# A helical minibinder against a Bacteroidota NifU family protein

The surface that the binder covers on this NifU family protein from Bacteroidota is helical. Its middle is made of methionine, isoleucine, threonine and other small or nonpolar residues, with an aspartate at one edge and a lysine at another. The binder, 83 residues long, meets it mainly through its first two helices.

Target sequence: MPTTLSDTAKREILERVERALDGIRPHLAADGGDVEVVDLTPEGLLKVRWLGNCQSCHMTAITMKAGIEQVILGKVPEVTAVEAVN

Starting binder: SSAKKIVRKFIRFIKFFYKELPDEELFIKFVRSFIKQIQDFFKKEVDFDPEELQELKDNDLSAEELFDLFIRILKKMLRKLDQ

Structure prediction before any mutation:
Amino acid sequence: MPTTLSDTAKREILERVERALDGIRPHLAADGGDVEVVDLTPEGLLKVRWLGNCQSCHMTAITMKAGIEQVILGKVPEVTAVEAVN
Amino acid sequence: SSAKKIVRKFIRFIKFFYKELPDEELFIKFVRSFIKQIQDFFKKEVDFDPEELQELKDNDLSAEELFDLFIRILKKMLRKLDQ
């Protein structure tokens, strides 16, 4: 997406992202983790932050990152890539 | 026991993403990235047989074949860790 997103379009995209993440969150929560959406750039880069303080949370975030990216890319075509800010 | 917990999580995640990803190519991409992440961050905890790892990287497998193979390899690892 090379163009500017309207606030309404961005909100709608992020709602679909949140719905996609909701299917994943129970698996993160099982290890004491979570993920939050930080931003979506006009180019379609979704920025997320991994939440959780334990070794199990960190290991889960690392192992699930690949799958979460593919779920988002598959379900929300406006997203072109997923990047963790932390 | 730590290795067993890690391998069980891998099995759980592979099963979850096989069901969750609707497109065969997305699952195959997931597996490729997952193997790389395991090698980069879990090398000491999870030691793949090089021949089995090469089979997982084979471009000829369907998503179903890749899923079945990966699960079989991980369950074999669990059995060895239980000895």

All structures and outcomes are computed, by comparing predicted interfaces, and none is measured. Each candidate is built on the running best and compared with it, and mutations always refer to the binder.

At the start, binder Phe10, Phe13, Phe17, Phe30, Phe34, Phe41 and Phe42 cover the target from Met59 to Val71. Binder Lys9 and Arg12 form salt bridges with target Asp31, and binder Glu20 forms one with target Lys75.

## The central surface and its Gln70 edge

As a result of Phe34Leu, predicted affinity is neither gained nor lost. Phe34, on helix 2, rests against target Thr63. Leucine keeps the position nonpolar, but the candidate cannot be placed reliably on the target, so whether it preserves the contact is unknown. The running best is unchanged.

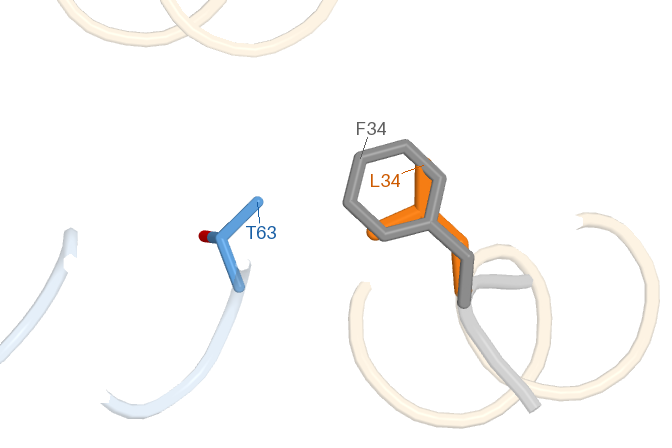
Phe34Leu beside target Thr63, with the old side chain in gray, the new one in orange and target residues in blue. Dashes in these pictures mark polar contacts in a single prediction; only those that persist from model to model count as bonds in the text.

With Phe10Leu + Phe17Asn, the modelled hold on the target loosens. On helix 1, Phe10 touches target Thr63, while Phe17 spans target Met64, Gly67, Ile68 and Val71. A small amide seems ill suited to that nonpolar patch, but the new pose is uncertain and the two effects cannot be separated. Both mutations are dropped.

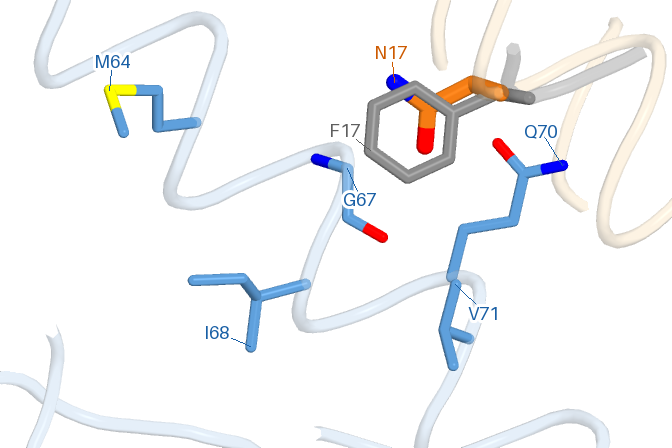
Phe17Asn with target Met64, Gly67, Ile68, Gln70 and Val71.

When Lys29Asn is put into the binder, predicted affinity rises. Lys29, on helix 2, only grazes target Gln70, whereas asparagine settles against it. A short, neutral amide may fit beside glutamine more readily than a long, flexible, charged chain. This candidate becomes the running best.

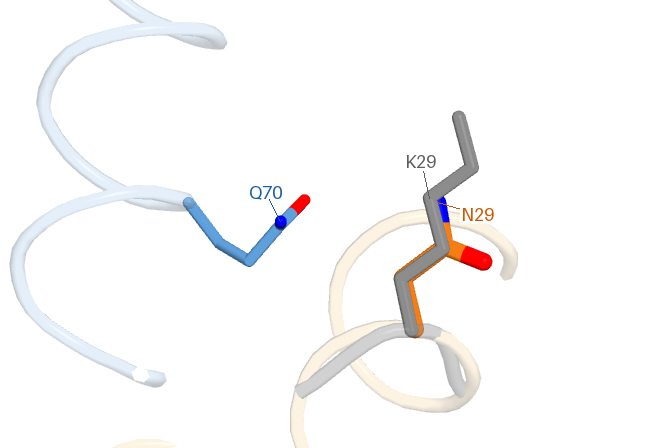
Lys29Asn beside target Gln70.

The binder with Leu26His is expected to bind more avidly than the running best. Leu26, also on helix 2, hardly reaches target Gln70 and Gly74, and histidine lies against both. Its flat, polar ring plausibly suits a glutamine and the backbone that glycine leaves exposed. Binder Phe30 also picks up target Gln70, although binder Phe16 leaves target Ile24. His26 is carried forward.

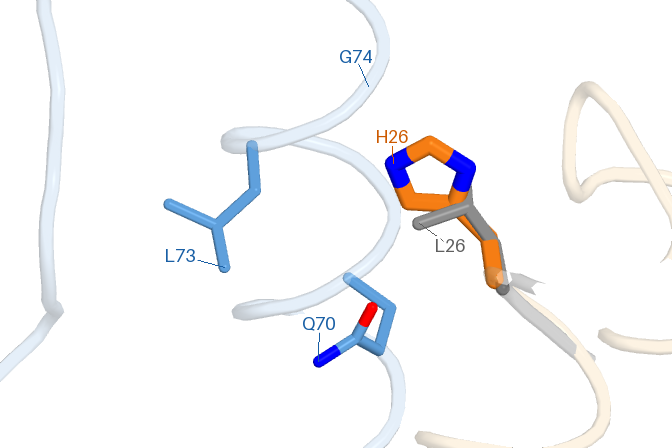
Leu26His with target Gln70, Leu73 and Gly74.

As a result of Phe17Asp + Glu20Asn, much predicted affinity is lost. The pair removes the ring covering target Met64, Gly67 and Val71 along with the charge that meets target Lys75. No dependable pose emerges, but placing a carboxylate on a nonpolar patch and giving up a salt bridge could each be costly. Neither mutation is kept.

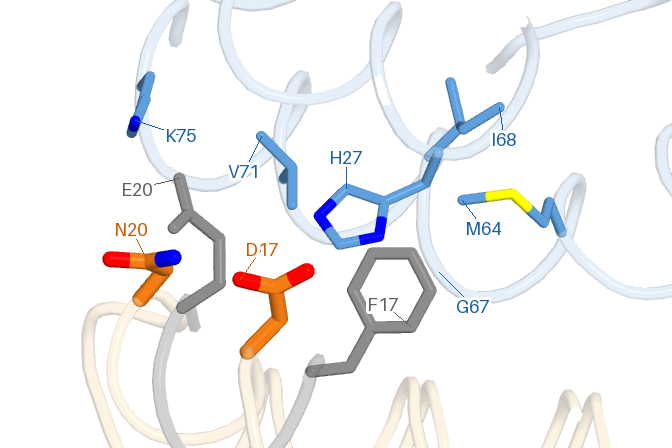
Phe17Asp + Glu20Asn, laid onto the earlier design's pose, with target His27, Met64, Gly67, Ile68, Val71 and Lys75.

With Pro22Ser + Lys75Glu + Asp82Ser, the computed hold tightens. Binder loop residue Pro22 touches target Gly74, and serine gives up that contact. Binder positions 75 and 82, on helix 4, stay out of lasting contact with the target before and after. Binder His26 now reaches target Leu73, perhaps because the loop relaxes, but the contacts do not clearly explain the gain. All three mutations are carried forward together.

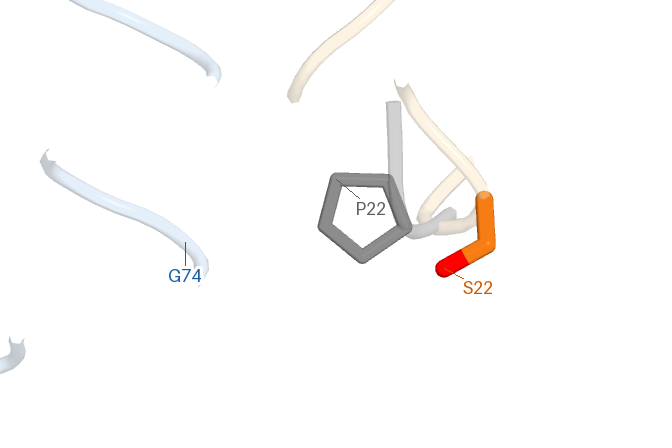
Pro22Ser beside target Gly74.

## Around target Ala66, Gly67 and Val71

When Phe30Met is put into the binder, predicted affinity falls sharply. Phe30, on helix 2, covers target Ala66, Gly67 and Gln70, and methionine retains only Ala66 and Gly67. Binder Phe34 shifts from target Thr63 to Ala66, and binder Phe42 leaves target Met59. A broad, rigid ring probably fills the shallow space over alanine and glycine better than a flexible chain does. Phe30 stays.

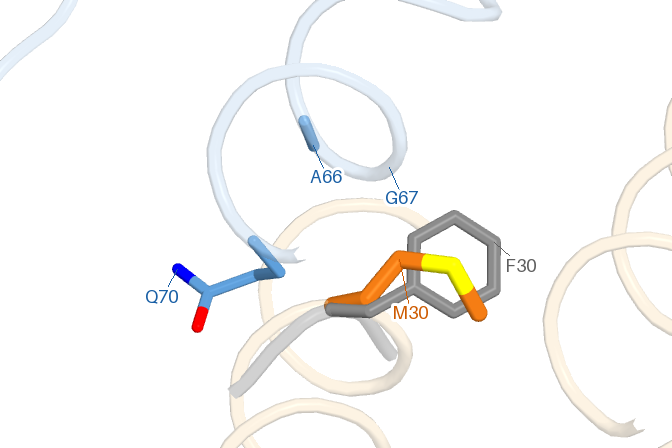
Phe30Met with target Ala66, Gly67 and Gln70.

The binder with Glu20Trp is predicted to bind far less avidly than the running best. Tryptophan at this helix 1 position touches target Gly23, Val71 and Lys75, but it cannot form glutamate's salt bridge to Lys75. Binder His26 also loses target Leu73. Charge pairing appears to be worth more at this edge than added nonpolar surface, and Glu20 is retained.

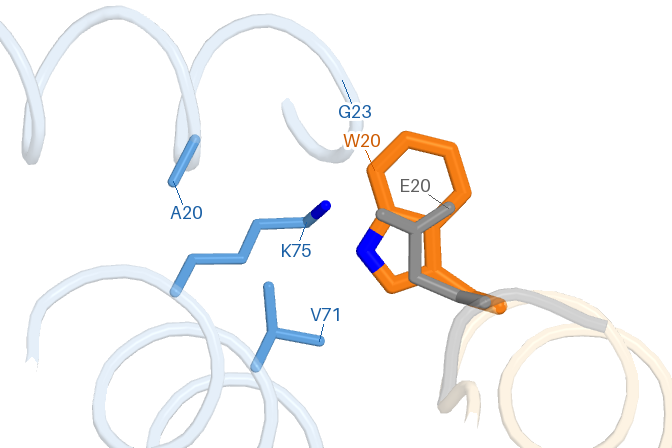
Glu20Trp with target Ala20, Gly23, Val71 and Lys75.

As a result of Ser33Ala, computed affinity stays about level. Ser33, on helix 2, sits against target Ala66, which alanine only brushes, while binder Phe17 regains target Ile68. The serine hydroxyl seems to contribute little, and the running best stands.

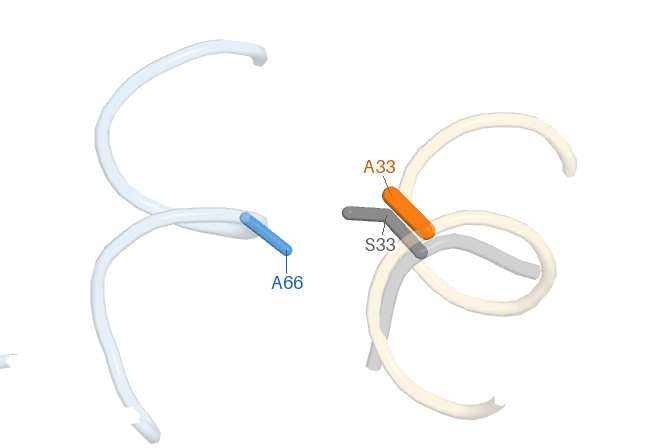
Ser33Ala beside target Ala66.

With Phe17Thr, the predicted hold loosens greatly. Where phenylalanine covers target Met64, Gly67 and Val71, threonine makes only faint contact with Gly67. Binder Phe13 moves off target Thr60 and Thr63 toward Gly67, and binder Lys9 loses its hydrogen bond to Thr60. This lone mutation suggests that the patch needs a large nonpolar side chain, in line with the asparagine and aspartate candidates. Phe17 stays.

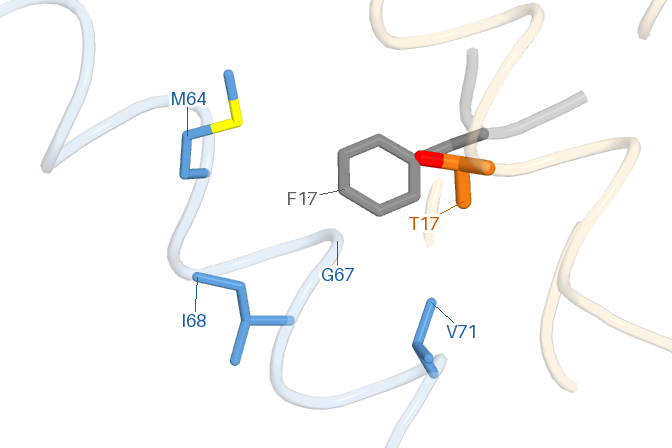
Phe17Thr with target Met64, Gly67, Ile68 and Val71.

## Around target Met59, Ile62 and Thr63

When Phe34Met + Asp40Met is put into the binder, modelled affinity falls. Met34 fails to maintain phenylalanine's contact with target Thr63, and binder position 40, further along helix 2, engages the target as neither residue. The lost contact is a possible cause, though leucine was tolerated at 34 and the removed charge at 40 may also matter. The pair is discarded.

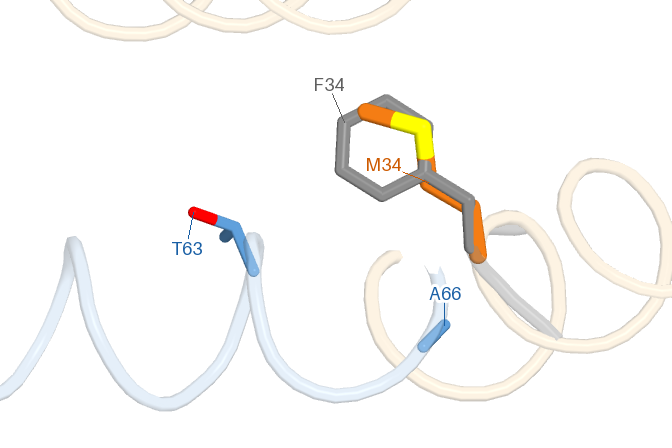
Phe34Met with target Thr63 and Ala66.

The binder with Phe10Trp + Phe13Gln is expected to bind more avidly than the running best. On helix 1, Trp10 keeps the contact with target Thr63. Phe13 lies over target Thr60, Thr63 and Met64, whereas Gln13 hydrogen-bonds to Thr63 and still leans on Met64. Binder Lys9 loses its hydrogen bond to Thr60, and binder Gln37 gains target Ile62. Threonine offers both a methyl and a hydroxyl, so a ring alongside an amide may serve it well. The pair is adopted, with neither mutation credited alone.

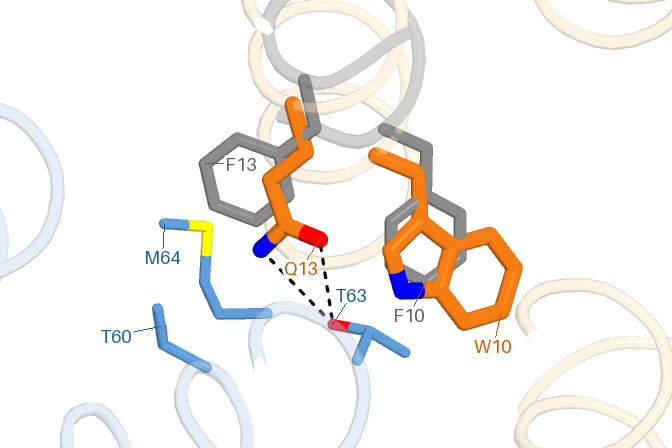
Phe10Trp + Phe13Gln with target Thr60, Thr63 and Met64.

As a result of Phe41Tyr + Phe42Met, predicted affinity drops steeply. Phe41, at the end of helix 2, contacts target Ile62, and Phe42, in the following loop, contacts target Met59 and Ile62. Both replacements merely skim Met59. Binder Lys9 also loses its salt bridge to target Asp31 and its hydrogen bond to target Ser56. The original rings probably seat this end of the binder on its nonpolar partners, and both are retained.

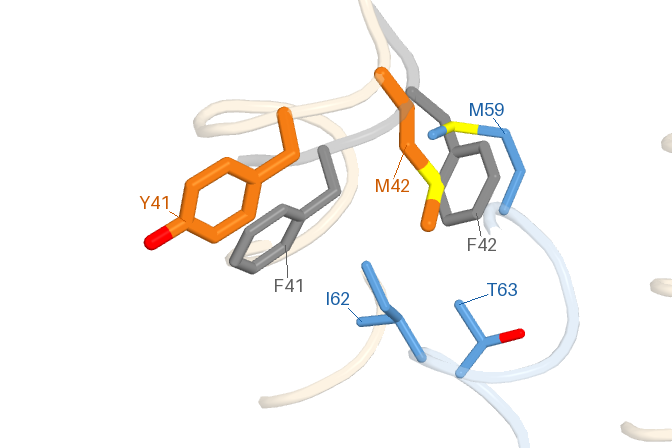
Phe41Tyr + Phe42Met with target Met59, Ile62 and Thr63.

With Gln37Ala, the modelled hold tightens. Gln37, on helix 2, presses against target Ile62, while alanine only lightly meets Ile62 and Thr63. Binder Ser33 regains target Ala66, and binder Lys9 loses its hydrogen bond to target Ser56. The contacts alone do not explain the gain, though a small, helix-favoring residue may spare the cost of holding an amide against isoleucine. Ala37 joins the running best.

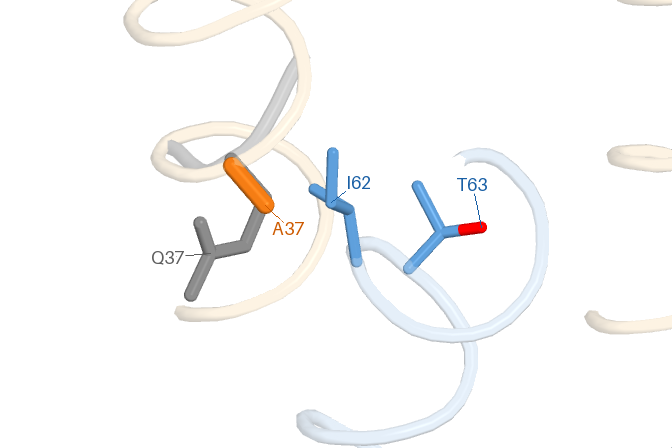
Gln37Ala with target Ile62 and Thr63.

When Gln13Arg is put into the binder, predicted affinity falls a long way. Arginine keeps target Met64, hydrogen-bonds to target His27 and Thr60 and forms a salt bridge with target Asp31, but it abandons the hydrogen bond to target Thr63. Binder Lys9 loses Asp31, binder Trp10 loses Thr63, and binder Ile6 loses target Met59. The long cation seems to win its new partners at the expense of its neighbors on helix 1. Gln13 stays.

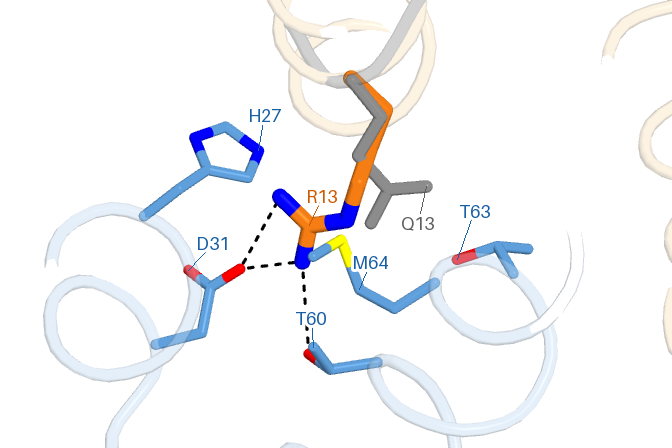
Gln13Arg with target His27, Asp31, Thr60, Thr63 and Met64.

The binder with Lys19Gly + Phe34Met + Ala37Gln is predicted to bind much less avidly than the running best. Binder position 19 has no stable target partner either way, Met34 keeps target Thr63 this time, and Gln37 rests on target Ile62 and Thr63. Binder Ile6 loses target Met59, binder Lys9 its salt bridge to target Asp31, and binder Phe30 target Ala66. Glycine may destabilize helix 1, and Gln37 reverses a favorable change, but the blame cannot be apportioned. None is kept.

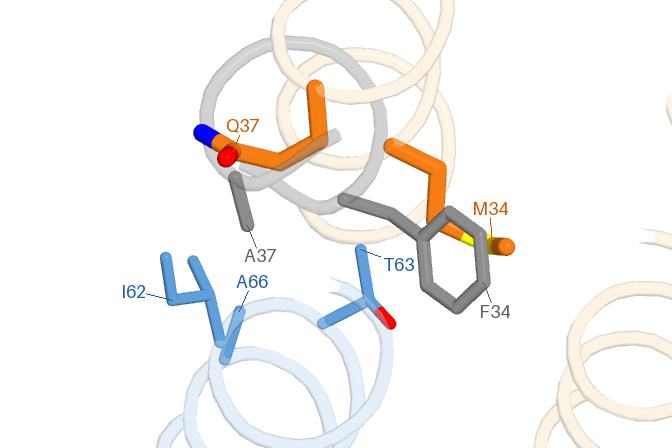
Phe34Met + Ala37Gln with target Ile62, Thr63 and Ala66.

As a result of Ile38Leu, computed affinity is lost. Ile38, on helix 2, is at the fringe of target Thr63, and leucine loses even that contact. Binder Phe30 and Ser33 leave target Gln70 and Ala66, respectively, and binder Arg12 replaces Lys9 at target Asp31. The altered branching may shift how the binder's helices sit, making the effect largely indirect. Ile38 is retained.

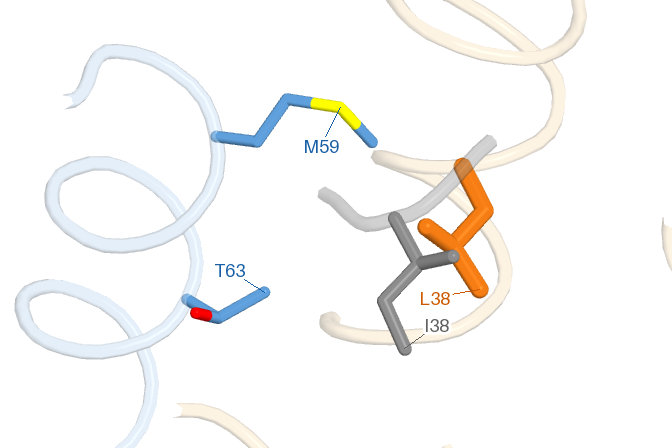
Ile38Leu with target Met59 and Thr63.

With Gln13Met + Leu21Phe + Ala37Ser, the predicted hold loosens markedly. Met13 touches target Thr63 and Met64 without glutamine's hydrogen bond. Binder loop residue Phe21 meets target Gln70 and Val71 just as leucine does, and Ser37 scarcely reaches target Ile62. Binder Phe42 trades Ile62 for Thr63, and binder Ser33 leaves target Ala66. The missing hydrogen bond is one plausible cause among several, and the candidate is set aside.

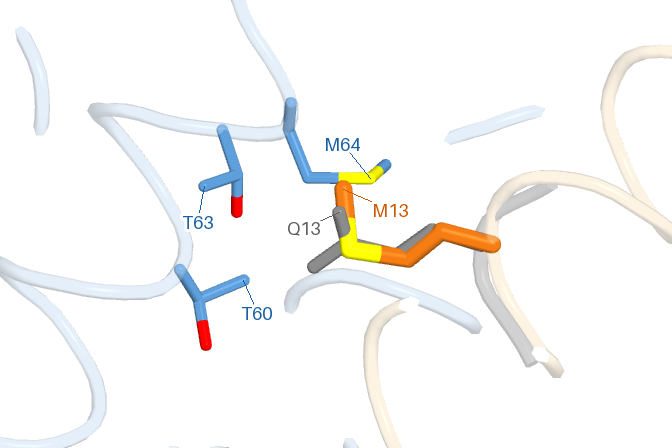
Gln13Met with target Thr60, Thr63 and Met64.

## The whole interface

The best design overall carries Phe10Trp + Phe13Gln + Pro22Ser + Leu26His + Lys29Asn + Gln37Ala + Lys75Glu + Asp82Ser. It is predicted to bind far better than the starting binder, and its interface is modelled with confidence.

Final binder: SSAKKIVRKWIRQIKFFYKELSDEEHFINFVRSFIKAIQDFFKKEVDFDPEELQELKDNDLSAEELFDLFIRILEKMLRKLSQ

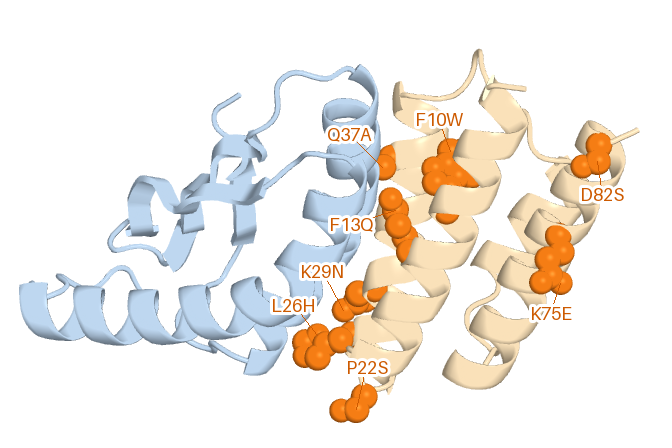
The final complex, with the target in pale blue, the binder in pale orange and side chains that differ from the start as orange spheres.

The predictions favor a core of aromatic rings on the binder. Phe17 covers target Met64, Gly67, Ile68 and Val71, Phe30 covers target Ala66, Gly67 and Gln70, and Phe41 and Phe42 together cover target Met59 and Ile62. At target Thr63, the favored combination is binder Trp10 with a hydrogen-bonding Gln13, supported by a nonpolar residue at 34, where leucine appears tolerated. Binder Ile6, Phe16 and Leu21 add nonpolar contacts, though none was tested alone.

Around this core, the predictions favor binder His26 and Asn29 beside target Gln70, alanine at binder position 37 and isoleucine at 38, while 33 accepts serine or alanine. Opposite charges pair at the edges, binder Lys9 with target Asp31 and binder Glu20 with target Lys75. The changes to avoid are small or polar residues at binder position 17, methionine at 30, and large side chains that add contacts while displacing existing polar ones, as tryptophan does at 20 and arginine at 13.